# Editing a minibinder against an actinomycete nitroreductase

The target was a nitroreductase from Actinomycetes, possibly a single domain of the full protein.

Target sequence: MQRLYGIKRWLYRTGRPGRIAKALNTVNDRLYSAAGVSPKRAVTLVVTGRKTGHDVRVPVVIASFEGEQYLVSMLGSRSNWVANVRATHGRATLRRDGDTSVILTDVPVNDRAPIIRRYLELAPGARPHIPVDRRAPVADFEAIANDYPVFRINRQRQP

The site included a helical stretch bearing target I7, W10 and L11, a second bearing L31, Y32 and A35, and a region around L75, S79 and W81. The starting binder, 86 residues long, met it mainly through helices 1 and 4.

Starting sequence: DEEEEESVAEDLAARLFNLKAYISDKYGDDEEDQEIDEEVYEFLKDLAEFFGVDAEELLRLAREQGVLNFLDTISEIIDRYLESLQ

All structures and binding outcomes here were computed, and only experiments could confirm them. Each variant was made from, and compared with, the best design so far, called the template. Edits always refer to binder residues.

## N18Q and Y81L

N18, in helix 1, grazed target A35 and G125, while Y81, in helix 4, rested against target I7. With N18Q and Y81L, predicted binding was far weaker. The model could not place the binder reliably, so neither edit could be singled out, and both were dropped.

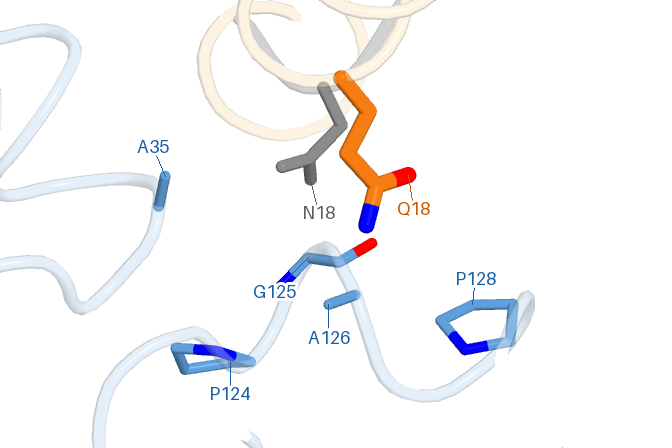
N18Q near target A35 and G125, with the old side chain gray, the new one orange and target residues blue. Each close-up shows one of several predicted models, with close polar atoms joined by dashes; some don't hold up in repeat predictions, and the text doesn't count them.

## D25E

D25, in helix 1, lay against target L75, S79 and W81, hydrogen-bonded to S79 and shared a backbone hydrogen bond with N80. D25E was a better predicted binder and became the template.

E25 kept those contacts and added hydrogen bonds to target S73 and W81 and to the backbone of M74 and L75. Glutamate is one methylene longer than aspartate, which probably brought its carboxylate within reach of this cluster of donors.

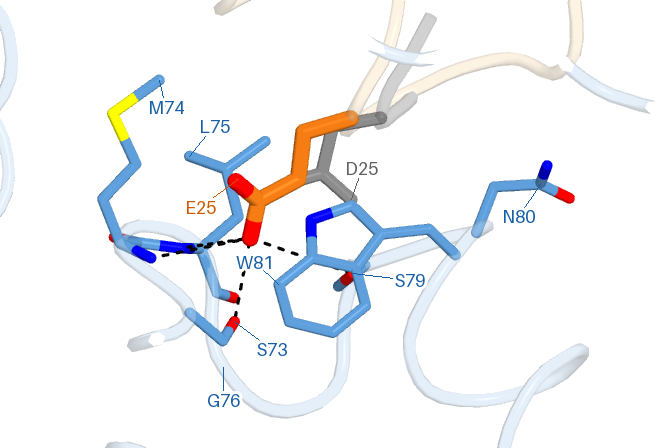
D25E among target S73, M74, L75, S79, N80 and W81.

## I77P and L82T

In helix 4, I77 packed against target I7 and W10, and L82 against target R30. The variant carrying I77P and L82T was predicted to bind worse and was discarded.

The binder adopted a different pose, with P77 only brushing target K8 and N28 and T82 lacking a steady partner. Proline may have disturbed the helix, although both edits also removed nonpolar surface.

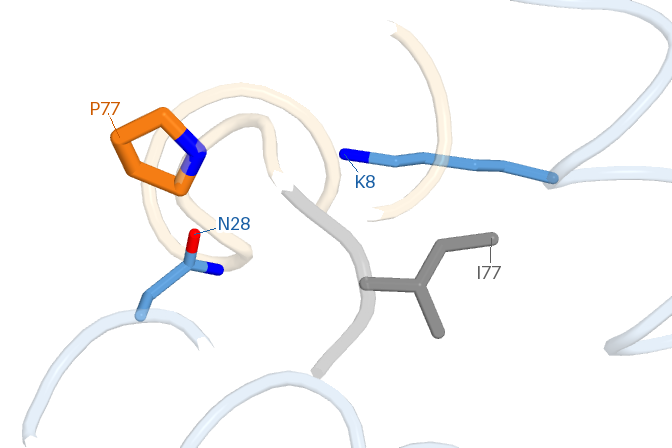
I77P near target K8 and N28, with the old binder laid onto the new pose.

## D30R and V53F

Both positions lay in loops: D30 hydrogen-bonded to target T52, and V53 had no steady contact in this template. D30R with V53F sharply decreased predicted affinity, and the template stood.

R30 of the binder touched target T52 without the hydrogen bond, and binder E83 lost its salt bridge to target R30. F53 reached target I7, K8 and L11, but that added packing evidently did not offset the costs of the pair.

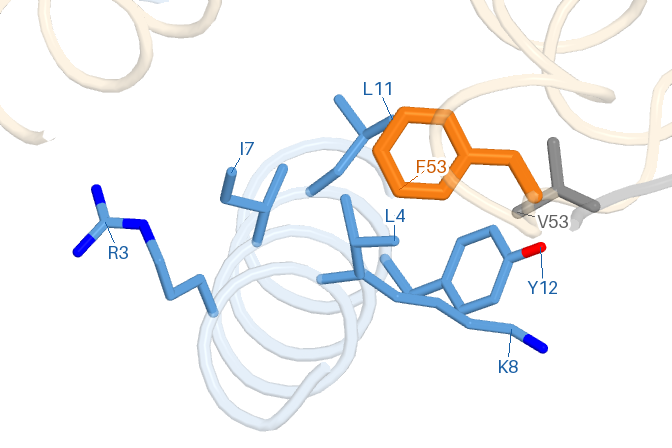
V53F beside target I7, K8, L11 and Y12.

## A21M and Y41R

A21, in helix 1, made only glancing contact with target P59 and M74; Y41, in helix 2, had no steady partner. Predicted binding was stronger with A21M and Y41R, and both were carried forward.

M21 packed against target M74 and G125, while R41 still made no lasting contact. The flexible methionine plausibly filled space that alanine left empty, but the edits were never tested apart.

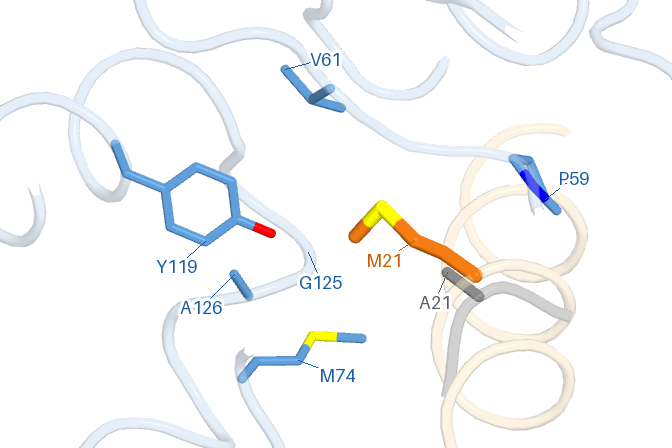
A21M near target P59, M74 and G125.

## D72N

D72, in helix 4, touched target A21 and L24. D72N left predicted binding essentially unchanged and was not kept.

N72 instead contacted and hydrogen-bonded to target N25, while other contacts came and went. The negative charge here appeared dispensable.

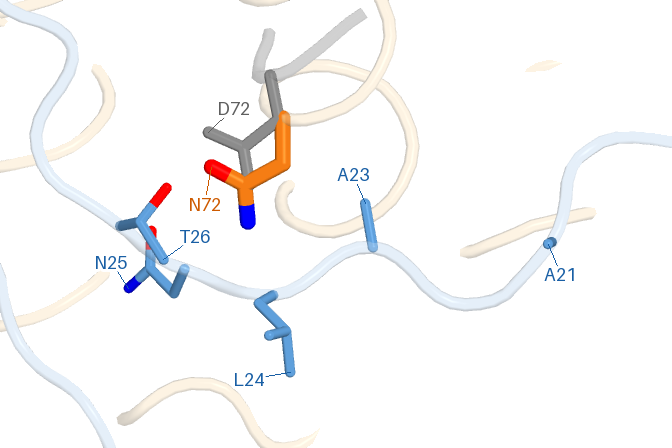
D72N beside target A21, L24 and N25.

## Y22F and D30Y

Y22, in helix 1, lay against target L75 and H129. D30 hydrogen-bonded to target T52 and also touched V56. Y22F and D30Y together made a much poorer predicted binder, so neither was retained.

The pose shifted: F22 had no steady contact, Y30 merely grazed target R57, and helix 1 lost packing on target L31, A34 and A35. As with D30R, the bond to target T52 disappeared, suggesting that it mattered, though losing the tyrosine hydroxyl may also have contributed.

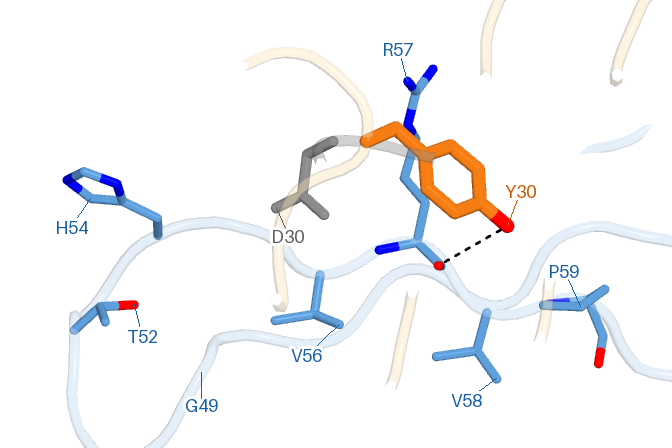
D30Y near target T52, V56 and R57.

## E25K and R80D

E25 held its hydrogen-bond network around target S73, S79 and W81, and R80, in helix 4, lay against target W10. E25K and R80D reversed both charges. By the model, this variant was far less likely to bind, and it was rejected.

No dependable pose emerged. Lysine cannot accept hydrogen bonds as a carboxylate does, and aspartate offers little surface to a tryptophan ring, so either edit could have been costly.

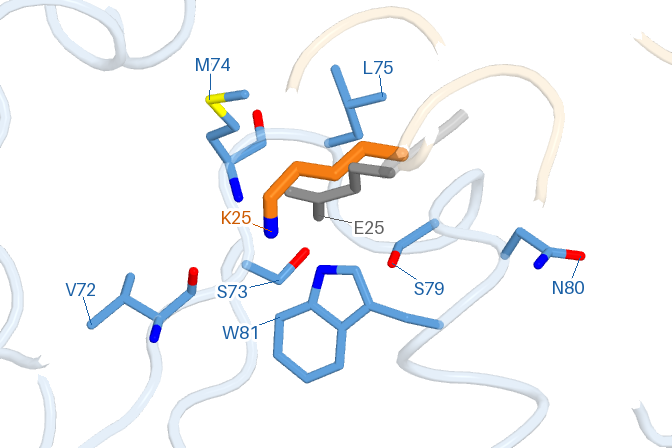
E25K among target S73, S79 and W81, with the variant laid onto the earlier design's pose.

## K26E and S75D

K26, in helix 1, packed against target L75, while S75, in helix 4, lightly touched target N28 and L31. Predicted affinity decreased with K26E and S75D, and the template was retained.

The binder docked differently, leaving E26 without a steady partner and D75 just brushing target A42. Lost lysine packing or a new charge near target L31 might have been responsible.

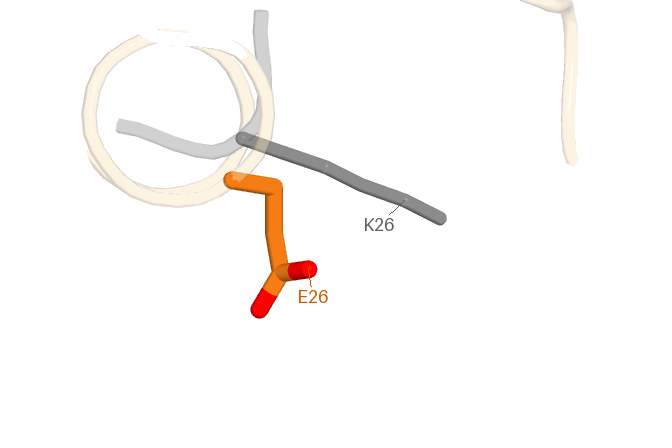
K26E with the old binder laid onto the new pose, where no target residue is close enough to draw.

## L58V and L61K

L58 and L61, both in helix 3, each skimmed target L11. The variant with L58V and L61K was predicted to bind about as well as the template and did not replace it.

V58 packed against target L11, and K61 lay on target W10 and L11 while hydrogen-bonding to the backbone of W10 and R13. Binder I77 lost its contact with target W10, so gains and losses may have cancelled.

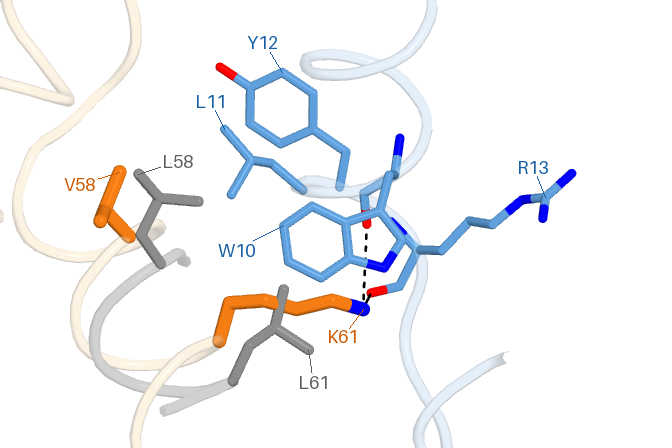
L61K and L58V beside target W10, L11, Y12 and R13.

## E5A and K26F

In helix 1, E5 formed a salt bridge with target R3, and K26 touched target L75. E5A with K26F gave far weaker predicted binding, and both were abandoned.

The model found no convincing placement. Alanine could not form the salt bridge, and a rigid ring may have fitted poorly at position 26, but the two effects could not be separated.

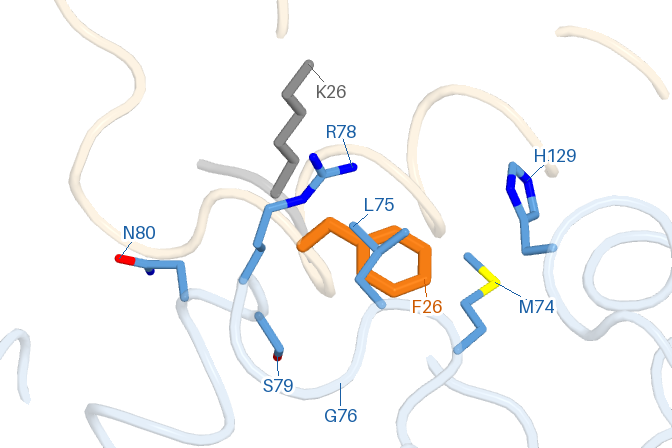
K26F near target L75 and R78, with the variant laid onto the earlier design's pose.

## T73A

T73, in helix 4, made faint contact with target W10 and L11. Predicted affinity hardly moved with T73A, and the template stayed.

A73 was similarly peripheral, grazing target W10 and I20. The threonine had probably contributed little.

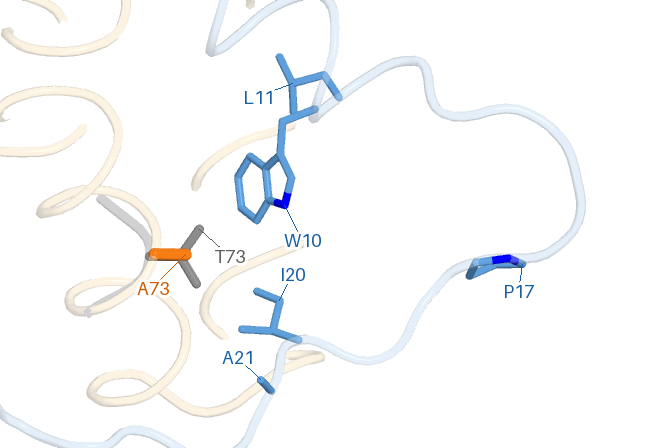
T73A near target W10, L11 and I20.

## E5K and E25Q

E5 paired with target R3, and E25 hydrogen-bonded to target S73, S79, W81 and the nearby backbone. The combination of E5K and E25Q was a poorer predicted binder and was set aside.

K5 had no steady contact. Q25 still packed in place and bonded to target N80 and W81, but lost the hydrogen bonds to S73, S79 and the M74–L75 backbone. An amide appeared to be an incomplete substitute for the carboxylate, though the lost salt bridge may have shared the blame.

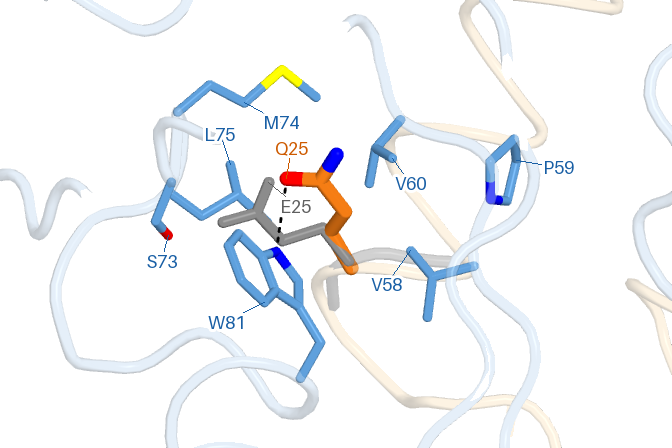
E25Q among target S73, M74, L75 and W81.

## F17W and F70Y

F17, in helix 1, packed against target L31, Y32, A35, V37 and V61. F70, in helix 4, had no steady contact. With F17W and F70Y the binder was predicted to bind better, and this variant became the template.

W17 kept target L31, Y32 and A35 and exchanged the valines for A42 and P59. Y70 hydrogen-bonded to the backbone of target L11, and binder F51 and V53 gained packing on target L11 and Y12, respectively. The larger ring, the new hydroxyl or both could have helped.

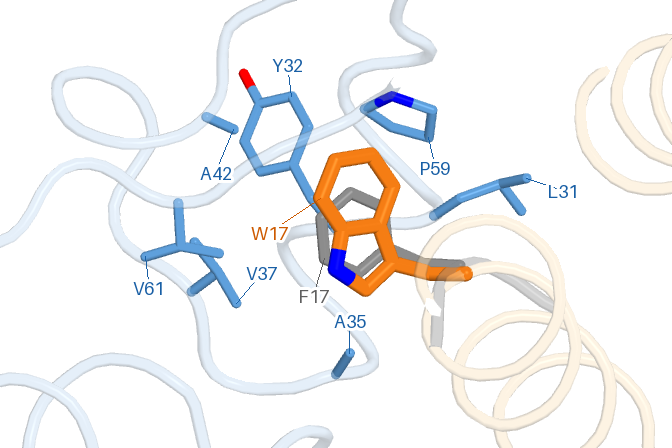
F17W against target L31, Y32, A35, A42 and P59.

## Y27M and V53L

Among the loop residues, Y27 brushed target N80, and V53 now packed against target K8, L11 and Y12. Y27M and V53L made no clear difference to predicted binding and were not adopted.

Both new side chains kept the same partners, suggesting that these positions tolerated such substitutions.

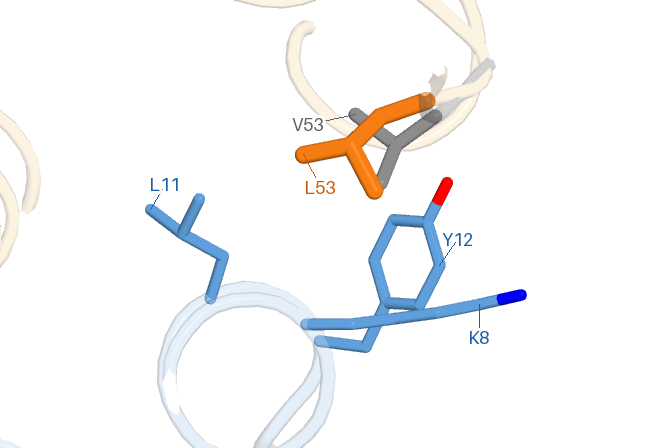
V53L beside target K8, L11 and Y12.

## F51Y

F51, in helix 2, rested on target L4, I7 and L11. By the model, F51Y was about equally likely to bind, so phenylalanine stayed.

Y51 covered the same residues and made no hydrogen bond to the target. The ring presumably did the work in both designs.

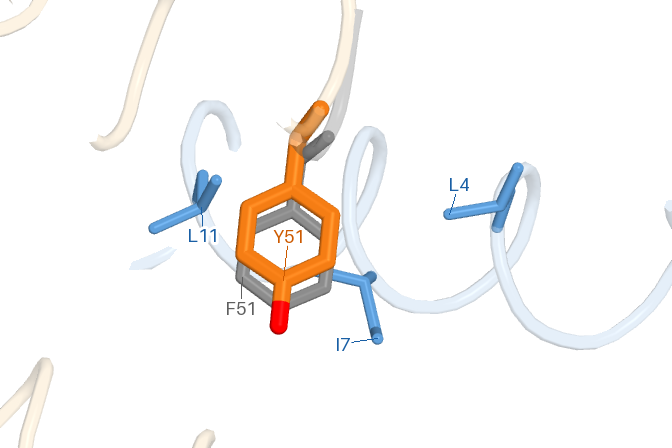
F51Y against target L4, I7 and L11.

## N18V and D72N

N18 touched target G125, while D72 had no steady contact in this template. Predicted affinity decreased greatly with N18V and D72N, and neither was kept.

V18 still touched target G125, and N72 had no steady partner. Elsewhere, binder W17 lost target A42 and binder D30 lost packing on target T52, but the contacts did not readily explain so large a drop. Because D72N alone had been neutral on an earlier template, N18V was the likelier cause.

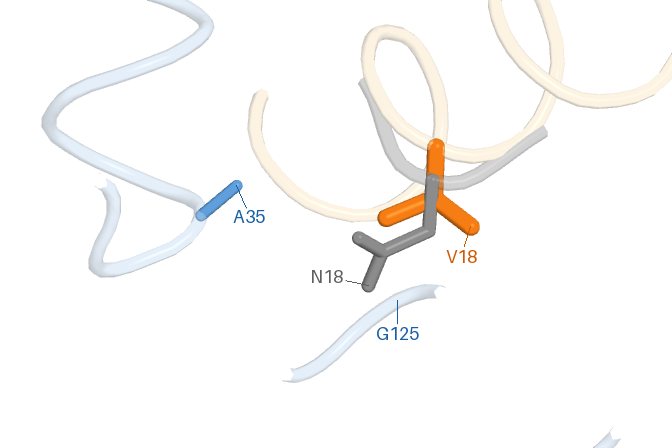
N18V near target A35 and G125.

## The resulting design

The best design overall carried F17W, A21M, D25E, Y41R and F70Y. It was a far better predicted binder than the start, with a confidently modelled interface.

Final sequence: DEEEEESVAEDLAARLWNLKMYISEKYGDDEEDQEIDEEVREFLKDLAEFFGVDAEELLRLAREQGVLNYLDTISEIIDRYLESLQ

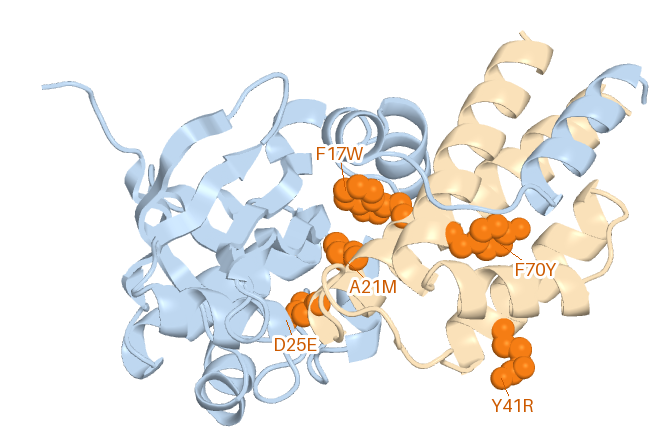
The final complex, with the target pale blue, the binder pale orange and side chains that differ from the start as orange spheres.

## What the target wants from a binder

The predictions most clearly favored glutamate at binder position 25, long enough to hydrogen-bond with target S73, S79, W81 and the M74–L75 backbone. Along the same helix, they favored a large aromatic residue at 17 against target L31, Y32 and A35, and methionine at 21 against target M74 and G125, although each arrived with a second edit.

Target L4, I7, W10 and L11 were covered by nonpolar surface from an aromatic ring at binder position 51, an aliphatic residue at 53, I77 and Y81. Binder Y70 added a hydrogen bond to the target backbone there, while binder D29 and D79 formed salt bridges with target R57 and R30, respectively.

The predictions also favored keeping binder E5, N18, Y22, K26, D30 and R80, and avoiding proline within helix 4, bulky residues at 30 and loss of the charge at 25. These cautions came from paired edits and were therefore less certain. The substitutions tried at 27, 58, 61, 72 and 73 offered no predicted gain.